Q: What surface does this minibinder cover on its target, the HTH-type transcriptional repressor of iron proteins A from Vibrionaceae?

Target: MEVTIGNDSKLIQRAQSLRYQVFTLEQSIPTGLDVDDFRQRKISIAQSAADQRLMQVMLDQLAIQPTQHHFLPSSDHKYLAPILRAMELNPVDSTSLKQWANHVHTTERTLARYCHDELGMSFTEWRLRLRYLHSMELLRHGHAVKEVALTLGYQQASPFITMFKKYSGMTPEQYKHRLL

Starting binder: SEEDEKYEKKIKELIKKISKDFGVPKGNLKYIVYVLIENQGFSLELVVEFLEILYKIMKKNGLRYKELFQ

Predicted starting complex, target first:
Amino acid sequence: MEVTIGNDSKLIQRAQSLRYQVFTLEQSIPTGLDVDDFRQRKISIAQSAADQRLMQVMLDQLAIQPTQHHFLPSSDHKYLAPILRAMELNPVDSTSLKQWANHVHTTERTLARYCHDELGMSFTEWRLRLRYLHSMELLRHGHAVKEVALTLGYQQASPFITMFKKYSGMTPEQYKHRLL
Amino acid sequence: SEEDEKYEKKIKELIKKISKDFGVPKGNLKYIVYVLIENQGFSLELVVEFLEILYKIMKKNGLRYKELFQ
Repeated sequence: MEVTIGNDSKLIQRAQSLRYQVFTLEQSIPTGLDVDDFRQRKISIAQSAADQRLMQVMLDQLAIQPTQHHFLPSSDHKYLAPILRAMELNPVDSTSLKQWANHVHTTERTLARYCHDELGMSFTEWRLRLRYLHSMELLRHGHAVKEVALTLGYQQASPFITMFKKYSGMTPEQYKHRLL
Repeated sequence: SEEDEKYEKKIKELIKKISKDFGVPKGNLKYIVYVLIENQGFSLELVVEFLEILYKIMKKNGLRYKELFQ
């Protein structure tokens, strides 16, 4: 969710907010948590056993890597921010992490560490998620599957279909059919 | 909106503060914020309140990230 120039950035952020689901974390949070109830209890939340268990569940989540494929974080880190913005503007960009490190005058190891610290995932995973989210928007606009694959830098539709199915659980064509 | 920008700035500040004071990776905090908003329907204001309470609990108990999860 960092705001970028152009409608494509807003559409990616909208798709993230509309399509994200948290199956794993919902099982870790008590069913029936009421937002209004939490707000009314905010003064005592650190003292009640039930509220402390909710906080403990959230603290436990700090120790695991993000598993939701629609989660695509931003960063204002001086080295990462321009890289992430450049990729959001051009998702087909194939510039390697090593090449980016050279562009911002640091080492690949240092940039990799920043990705893990700031994003909770590798540069490669972040880029794949960006492309995955962008593909969903293009499919929603009615583009043919082969056209979408080529637009995202795949030379063939098959590897795009494999990636999309891995991330969404369905083929791009099945996804289009759910949209009408 | 102006109010949404105010809360987003505060969330960013709280993430930085929790990360600095207790060693929590920012990526992990960003993920928790994402889950609160998308799955639990938290407003930005409620996320700020949650993070403030989390900070108070960690500070009161002298918690550090590594100690909490070892």

A: A largely hydrophobic stretch including target F38, M55, M58, L59, L62 and F71, bordered by charged K42, D117 and E118. The binder's second and third helices cover most of it. All structures and outcomes here are computed, not measured, and real binding may differ.

Q: Is the first candidate, with K30Q and I32L in helix 2, a worse binder than the starting design?

A: No, it is predicted to bind far better, and becomes the incumbent. Glutamine gives up lysine's salt bridge to target E118, keeps the hydrogen bond to S74's backbone and lies against F71. Leucine retains target L62 but loses Q61. These contacts alone don't explain so large a gain.

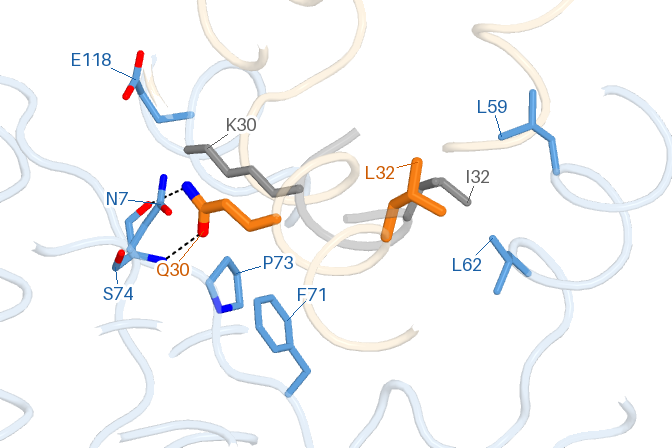
K30Q and I32L near target L62, F71, S74 and E118, with old side chains gray, new ones orange and target residues blue. In every panel, a dashed line is a polar contact in that particular model; only those that persist from model to model count as bonds in the text.

Q: If the incumbent acquires Y31S, which way does binding move?

A: Upward, the model predicts, so serine is carried forward. Tyrosine hydrogen-bonded to target Q68's backbone; serine bonds to Q65 instead and still touches F71. The smaller side chain may let helix 2 settle differently, since the binder shifts and its L32 gains a backbone hydrogen bond to target Q65.

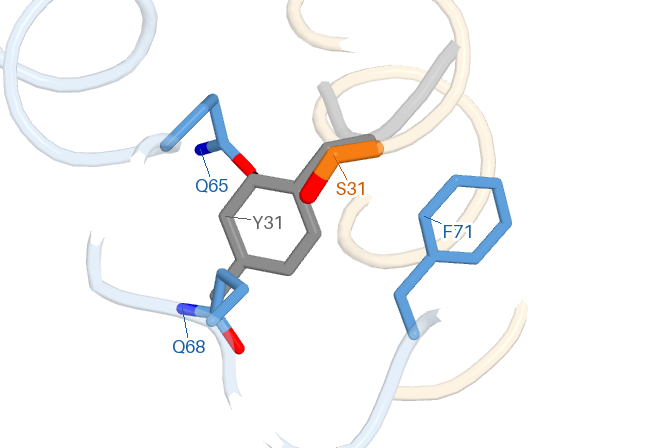
Y31S beside target Q65, Q68 and F71.

Q: If V35D were the only difference, would binding stay the same?

A: Yes, the prediction is about level, so valine stays. It only grazes the target from helix 2. Aspartate adds a hydrogen bond to target Q65, perhaps offset by the cost of shedding water from a charge.

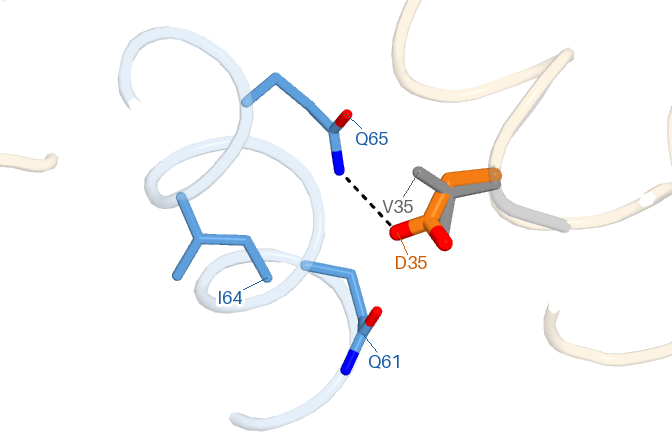
V35D near target Q61, I64 and Q65.

Q: How does a candidate with L32F, Y34F and K56N compare with the incumbent?

A: It is predicted to bind more weakly. The larger F32 reaches target M58, F34 keeps tyrosine's contact with F71, and position 56 has no steady partner either way. The binder shifts and its I57 leaves target L59, but no one substitution can be blamed.

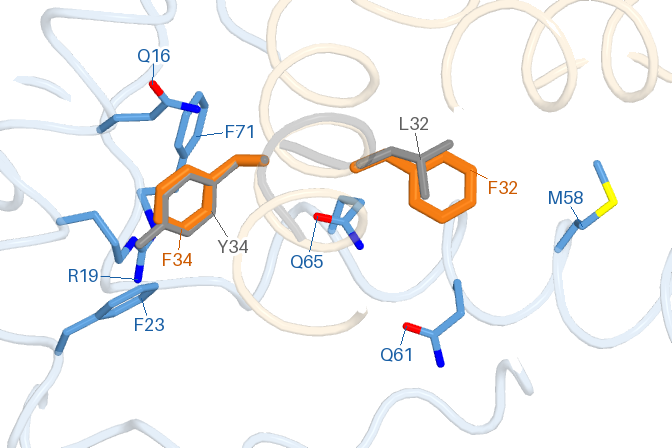
L32F and Y34F near target M58, Q61, Q65 and F71.

Q: Does I53H, in helix 3, cost any binding?

A: Yes, the model expects a loss. Histidine touches target M58 as isoleucine did, but the binder moves and loses hydrophobic contacts with target L59 and L62. Here the polar ring finds no hydrogen bond to compensate.

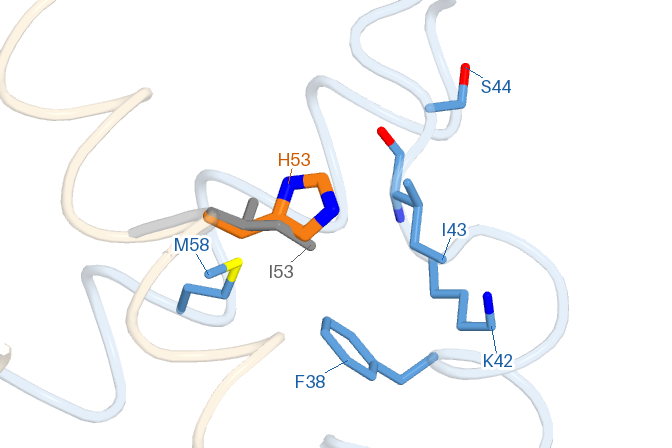
I53H near target F38, K42 and M58.

Q: Is the binder worse after F50Y, on the same helix?

A: No, predicted binding is about the same, so phenylalanine stays. Tyrosine keeps target M58 and adds L33 and F38, while binder L32 loses target L62, possibly an even trade.

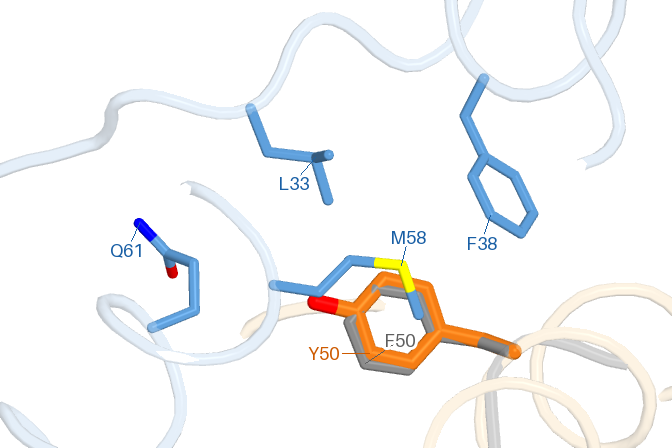
F50Y among target L33, F38 and M58.

Q: Suppose the incumbent takes I53L. Where does binding go?

A: Probably nowhere, by the prediction, and the incumbent stands. Leucine, similar in size and equally hydrophobic, rests against target M58 just as isoleucine does.

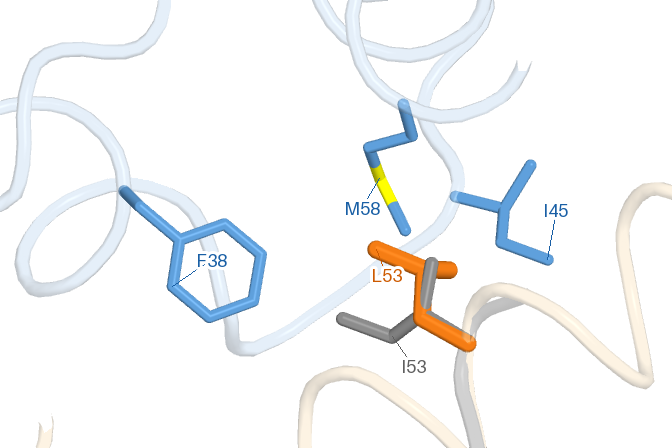
I53L near target F38, I45 and M58.

Q: With only G27H and S31T changed, would binding hold?

A: No, it is predicted to fall sharply, and the model cannot place the binder reliably. Binder G27 made a backbone hydrogen bond with target E118, and S31 bonded to Q65. Added bulk at either close approach could crowd helix 2.

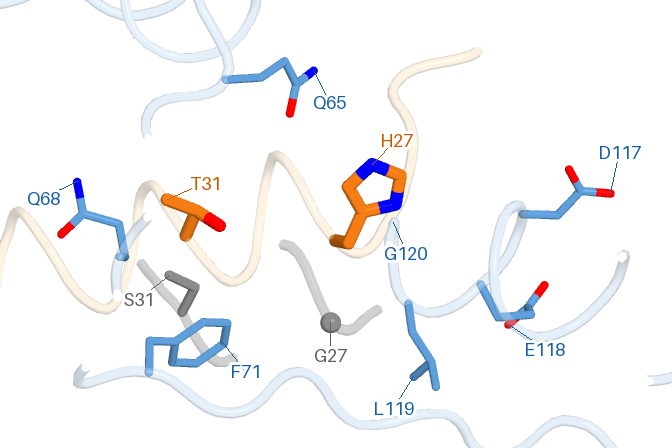
G27H and S31T near target Q65, F71 and E118.

Q: How does the candidate carrying S31N, E45Y and L54V bind?

A: Far more weakly than the incumbent, in the model. Asparagine touches target Q68 and F71 but lacks serine's bond to Q65, and binder L32 loses its own. In helix 3, V54 meets target L59, while position 45 stays unengaged. Losing the Q65 bonds is a plausible cause.

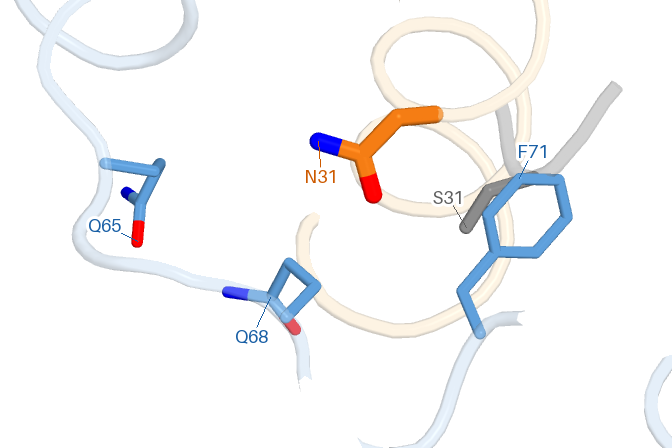
S31N beside target Q65, Q68 and F71.

Q: Do N28F and K56I cost anything?

A: Yes, a great deal of predicted binding. Binder N28 skims target Q65, P66, L119 and G120; phenylalanine brushes only L119. Previously unengaged position 56 reaches target A46, but the binder shifts and its S31 lets go of target Q65.

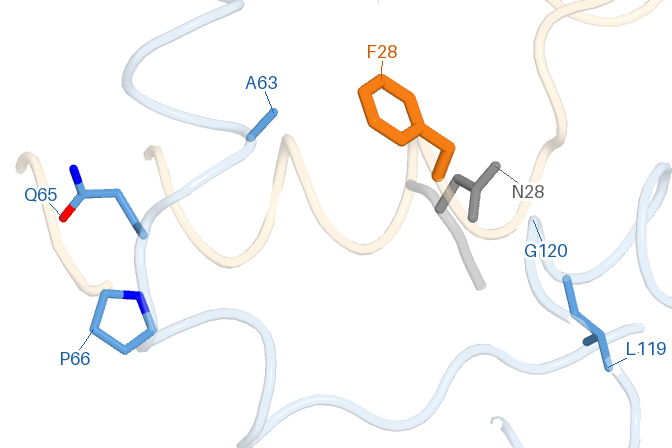
N28F near target Q65, P66 and L119.

Q: Is the binder worse with N28F, Q40E and N61D?

A: Yes, it is predicted to bind worse. E40 gains a hydrogen bond to target T31, while F28 and D61 make only glancing contact. Binder S31 again loses target Q65, suggesting that the bulky ring shared by both candidates displaces helix 2.

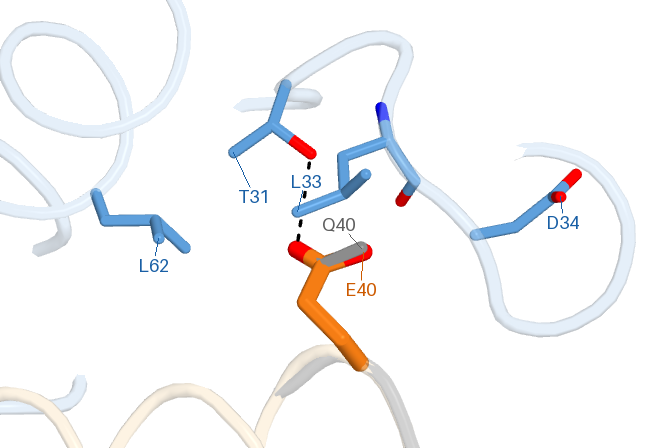
Q40E near target T31 and L33.

Q: If the incumbent acquires Q30E and I57M, which way does binding go?

A: Steeply downward, the model expects. Glutamate keeps glutamine's contacts but puts negative charge near target E118, which may repel it. In helix 3, methionine retains target M55 and M58 but loses L59. Either substitution could be responsible.

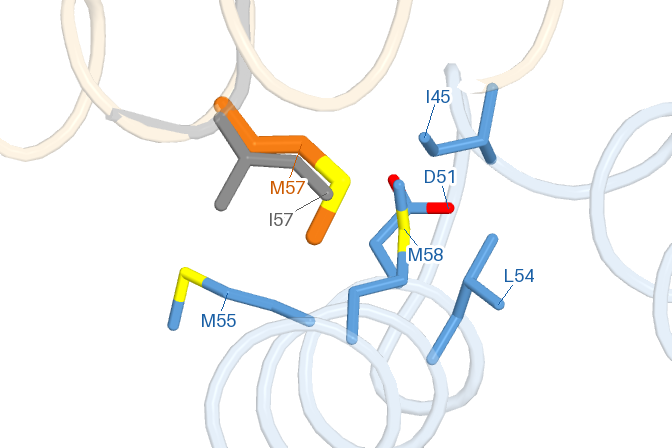
I57M near target M55 and M58.

Q: Would reverting L32I alone leave binding unchanged?

A: No, predicted binding drops greatly. Leucine touches target Q61, L62 and Q65; isoleucine keeps only L62, and the binder shifts, losing the Q65 hydrogen bonds from positions 31 and 32. Branching next to the backbone probably fits poorly here.

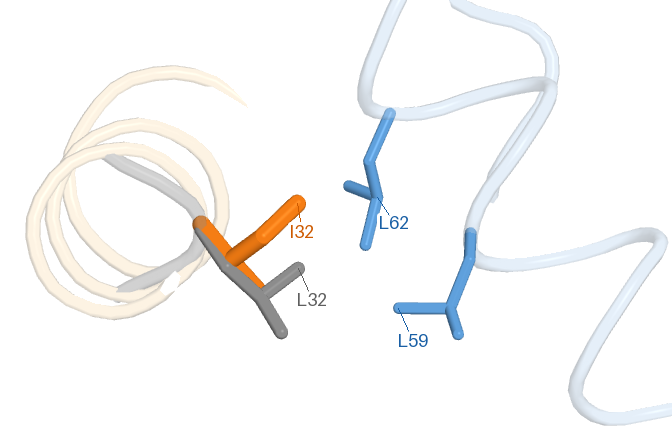
L32I beside target L59 and L62.

Q: How does a candidate combining F50Y, I53H and M58F compare?

A: It is predicted to bind more tightly, and becomes the incumbent. Y50 adds target L33 and F38, and binder F58 adds target L59 to methionine's L62 contact. H53 now hydrogen-bonds to the backbone of target K42 and I43. F50Y alone was neutral and I53H alone harmful, so the substitutions may cooperate, though M58F's separate effect is unknown.

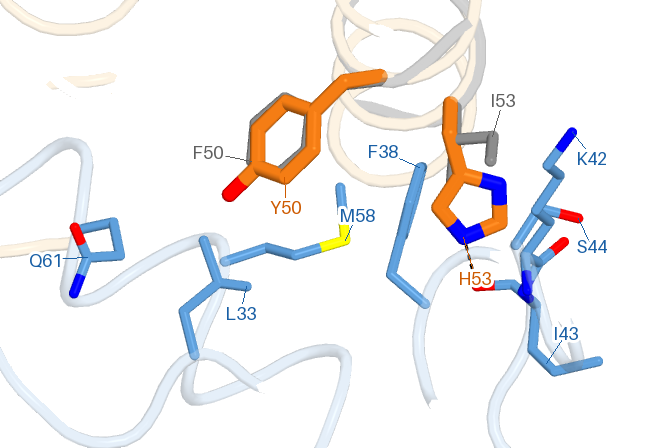
F50Y and I53H near target L33, F38, K42, I43 and M58.

Q: Is there a cost to N28R with E38A?

A: Yes, a large predicted loss. Arginine bonds to target L62's backbone and presses against Q65, which asparagine only skimmed, and A38 newly touches target F23. But binder S31 and L32 lose contacts with Q65, so a large residue at 28 may again be intruding.

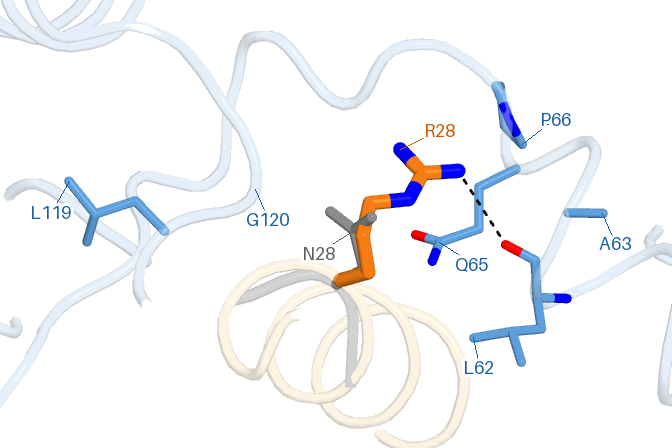
N28R near target L62, Q65 and P66.

Q: Is the binder worse after P25K, Y34A and Q40L?

A: Yes, far worse in the prediction, with no dependable placement. In the incumbent, loop residue P25 meets target G120, Q40 meets L33, and Y34 touches Y20 and F71 while bonding to Y20's backbone. Alanine cannot span that space, although all three substitutions could contribute.

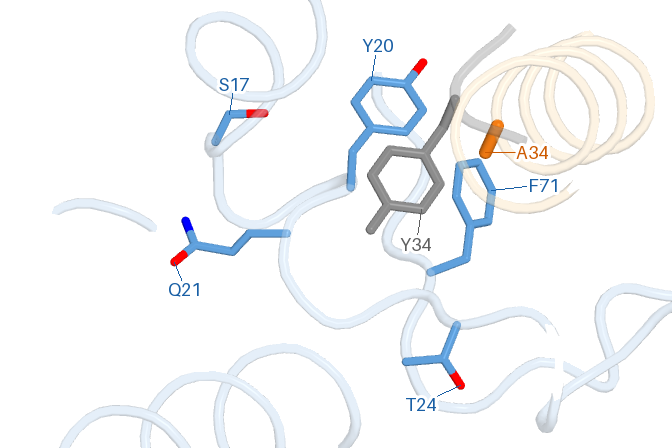
Y34A near target Y20, Q21 and F71.

Q: And if the incumbent acquires just Y34R, where does binding move?

A: Far downward, the model predicts. Arginine keeps target F71 but loses Y20, and the shifted binder's H53 loses its bond to target I43. A flexible, charged chain seems a poor replacement for tyrosine's ring among these aromatic residues.

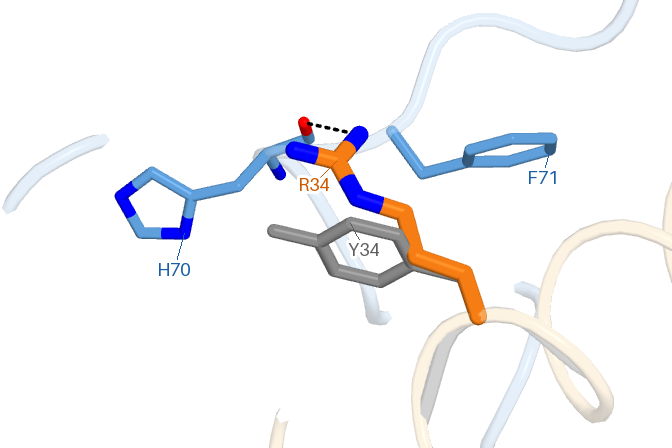
Y34R beside target H70 and F71.

Q: Which design comes out best overall?

A: The one carrying K30Q, Y31S, I32L, F50Y, I53H and M58F, predicted to bind far better than the start.

Final binder: SEEDEKYEKKIKELIKKISKDFGVPKGNLQSLVYVLIENQGFSLELVVEYLEHLYKIFKKNGLRYKELFQ

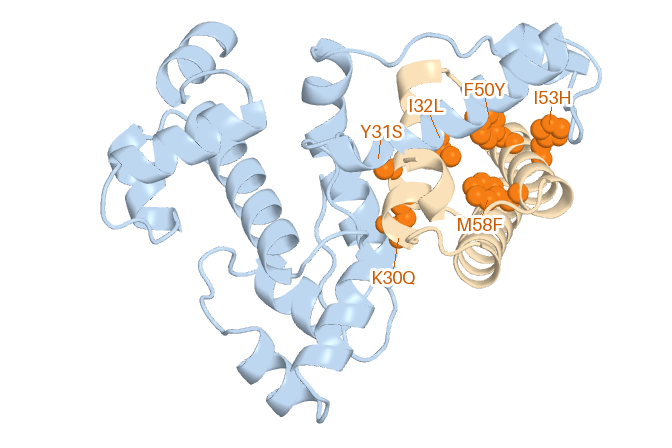
The final complex, with the target pale blue, the binder pale orange and the changed side chains as orange spheres.

Q: What does this target want from a binder?

A: On helix 2, the predictions favor small serine at 31 and leucine at 32, both engaging target Q65, and tyrosine at 34 against target Y20 and F71. The best design also keeps G27 close to target E118's backbone and neutral Q30 against target F71.

On helix 3, they favor Y50, H53 and F58 as a set, alongside I57. The hydrophobic side chains cover target F38, M55, M58, L59 and L62, while histidine bonds to the target's loop backbone at K42 and I43.

They disfavor isoleucine at 32, arginine at 34 and histidine at 53 without its companions. Bulk at 27, 28 or 31 and negative charge at 30 also look risky, though that evidence comes mostly from combined substitutions. New contacts generally fail to pay when they disturb the hold on target Q65.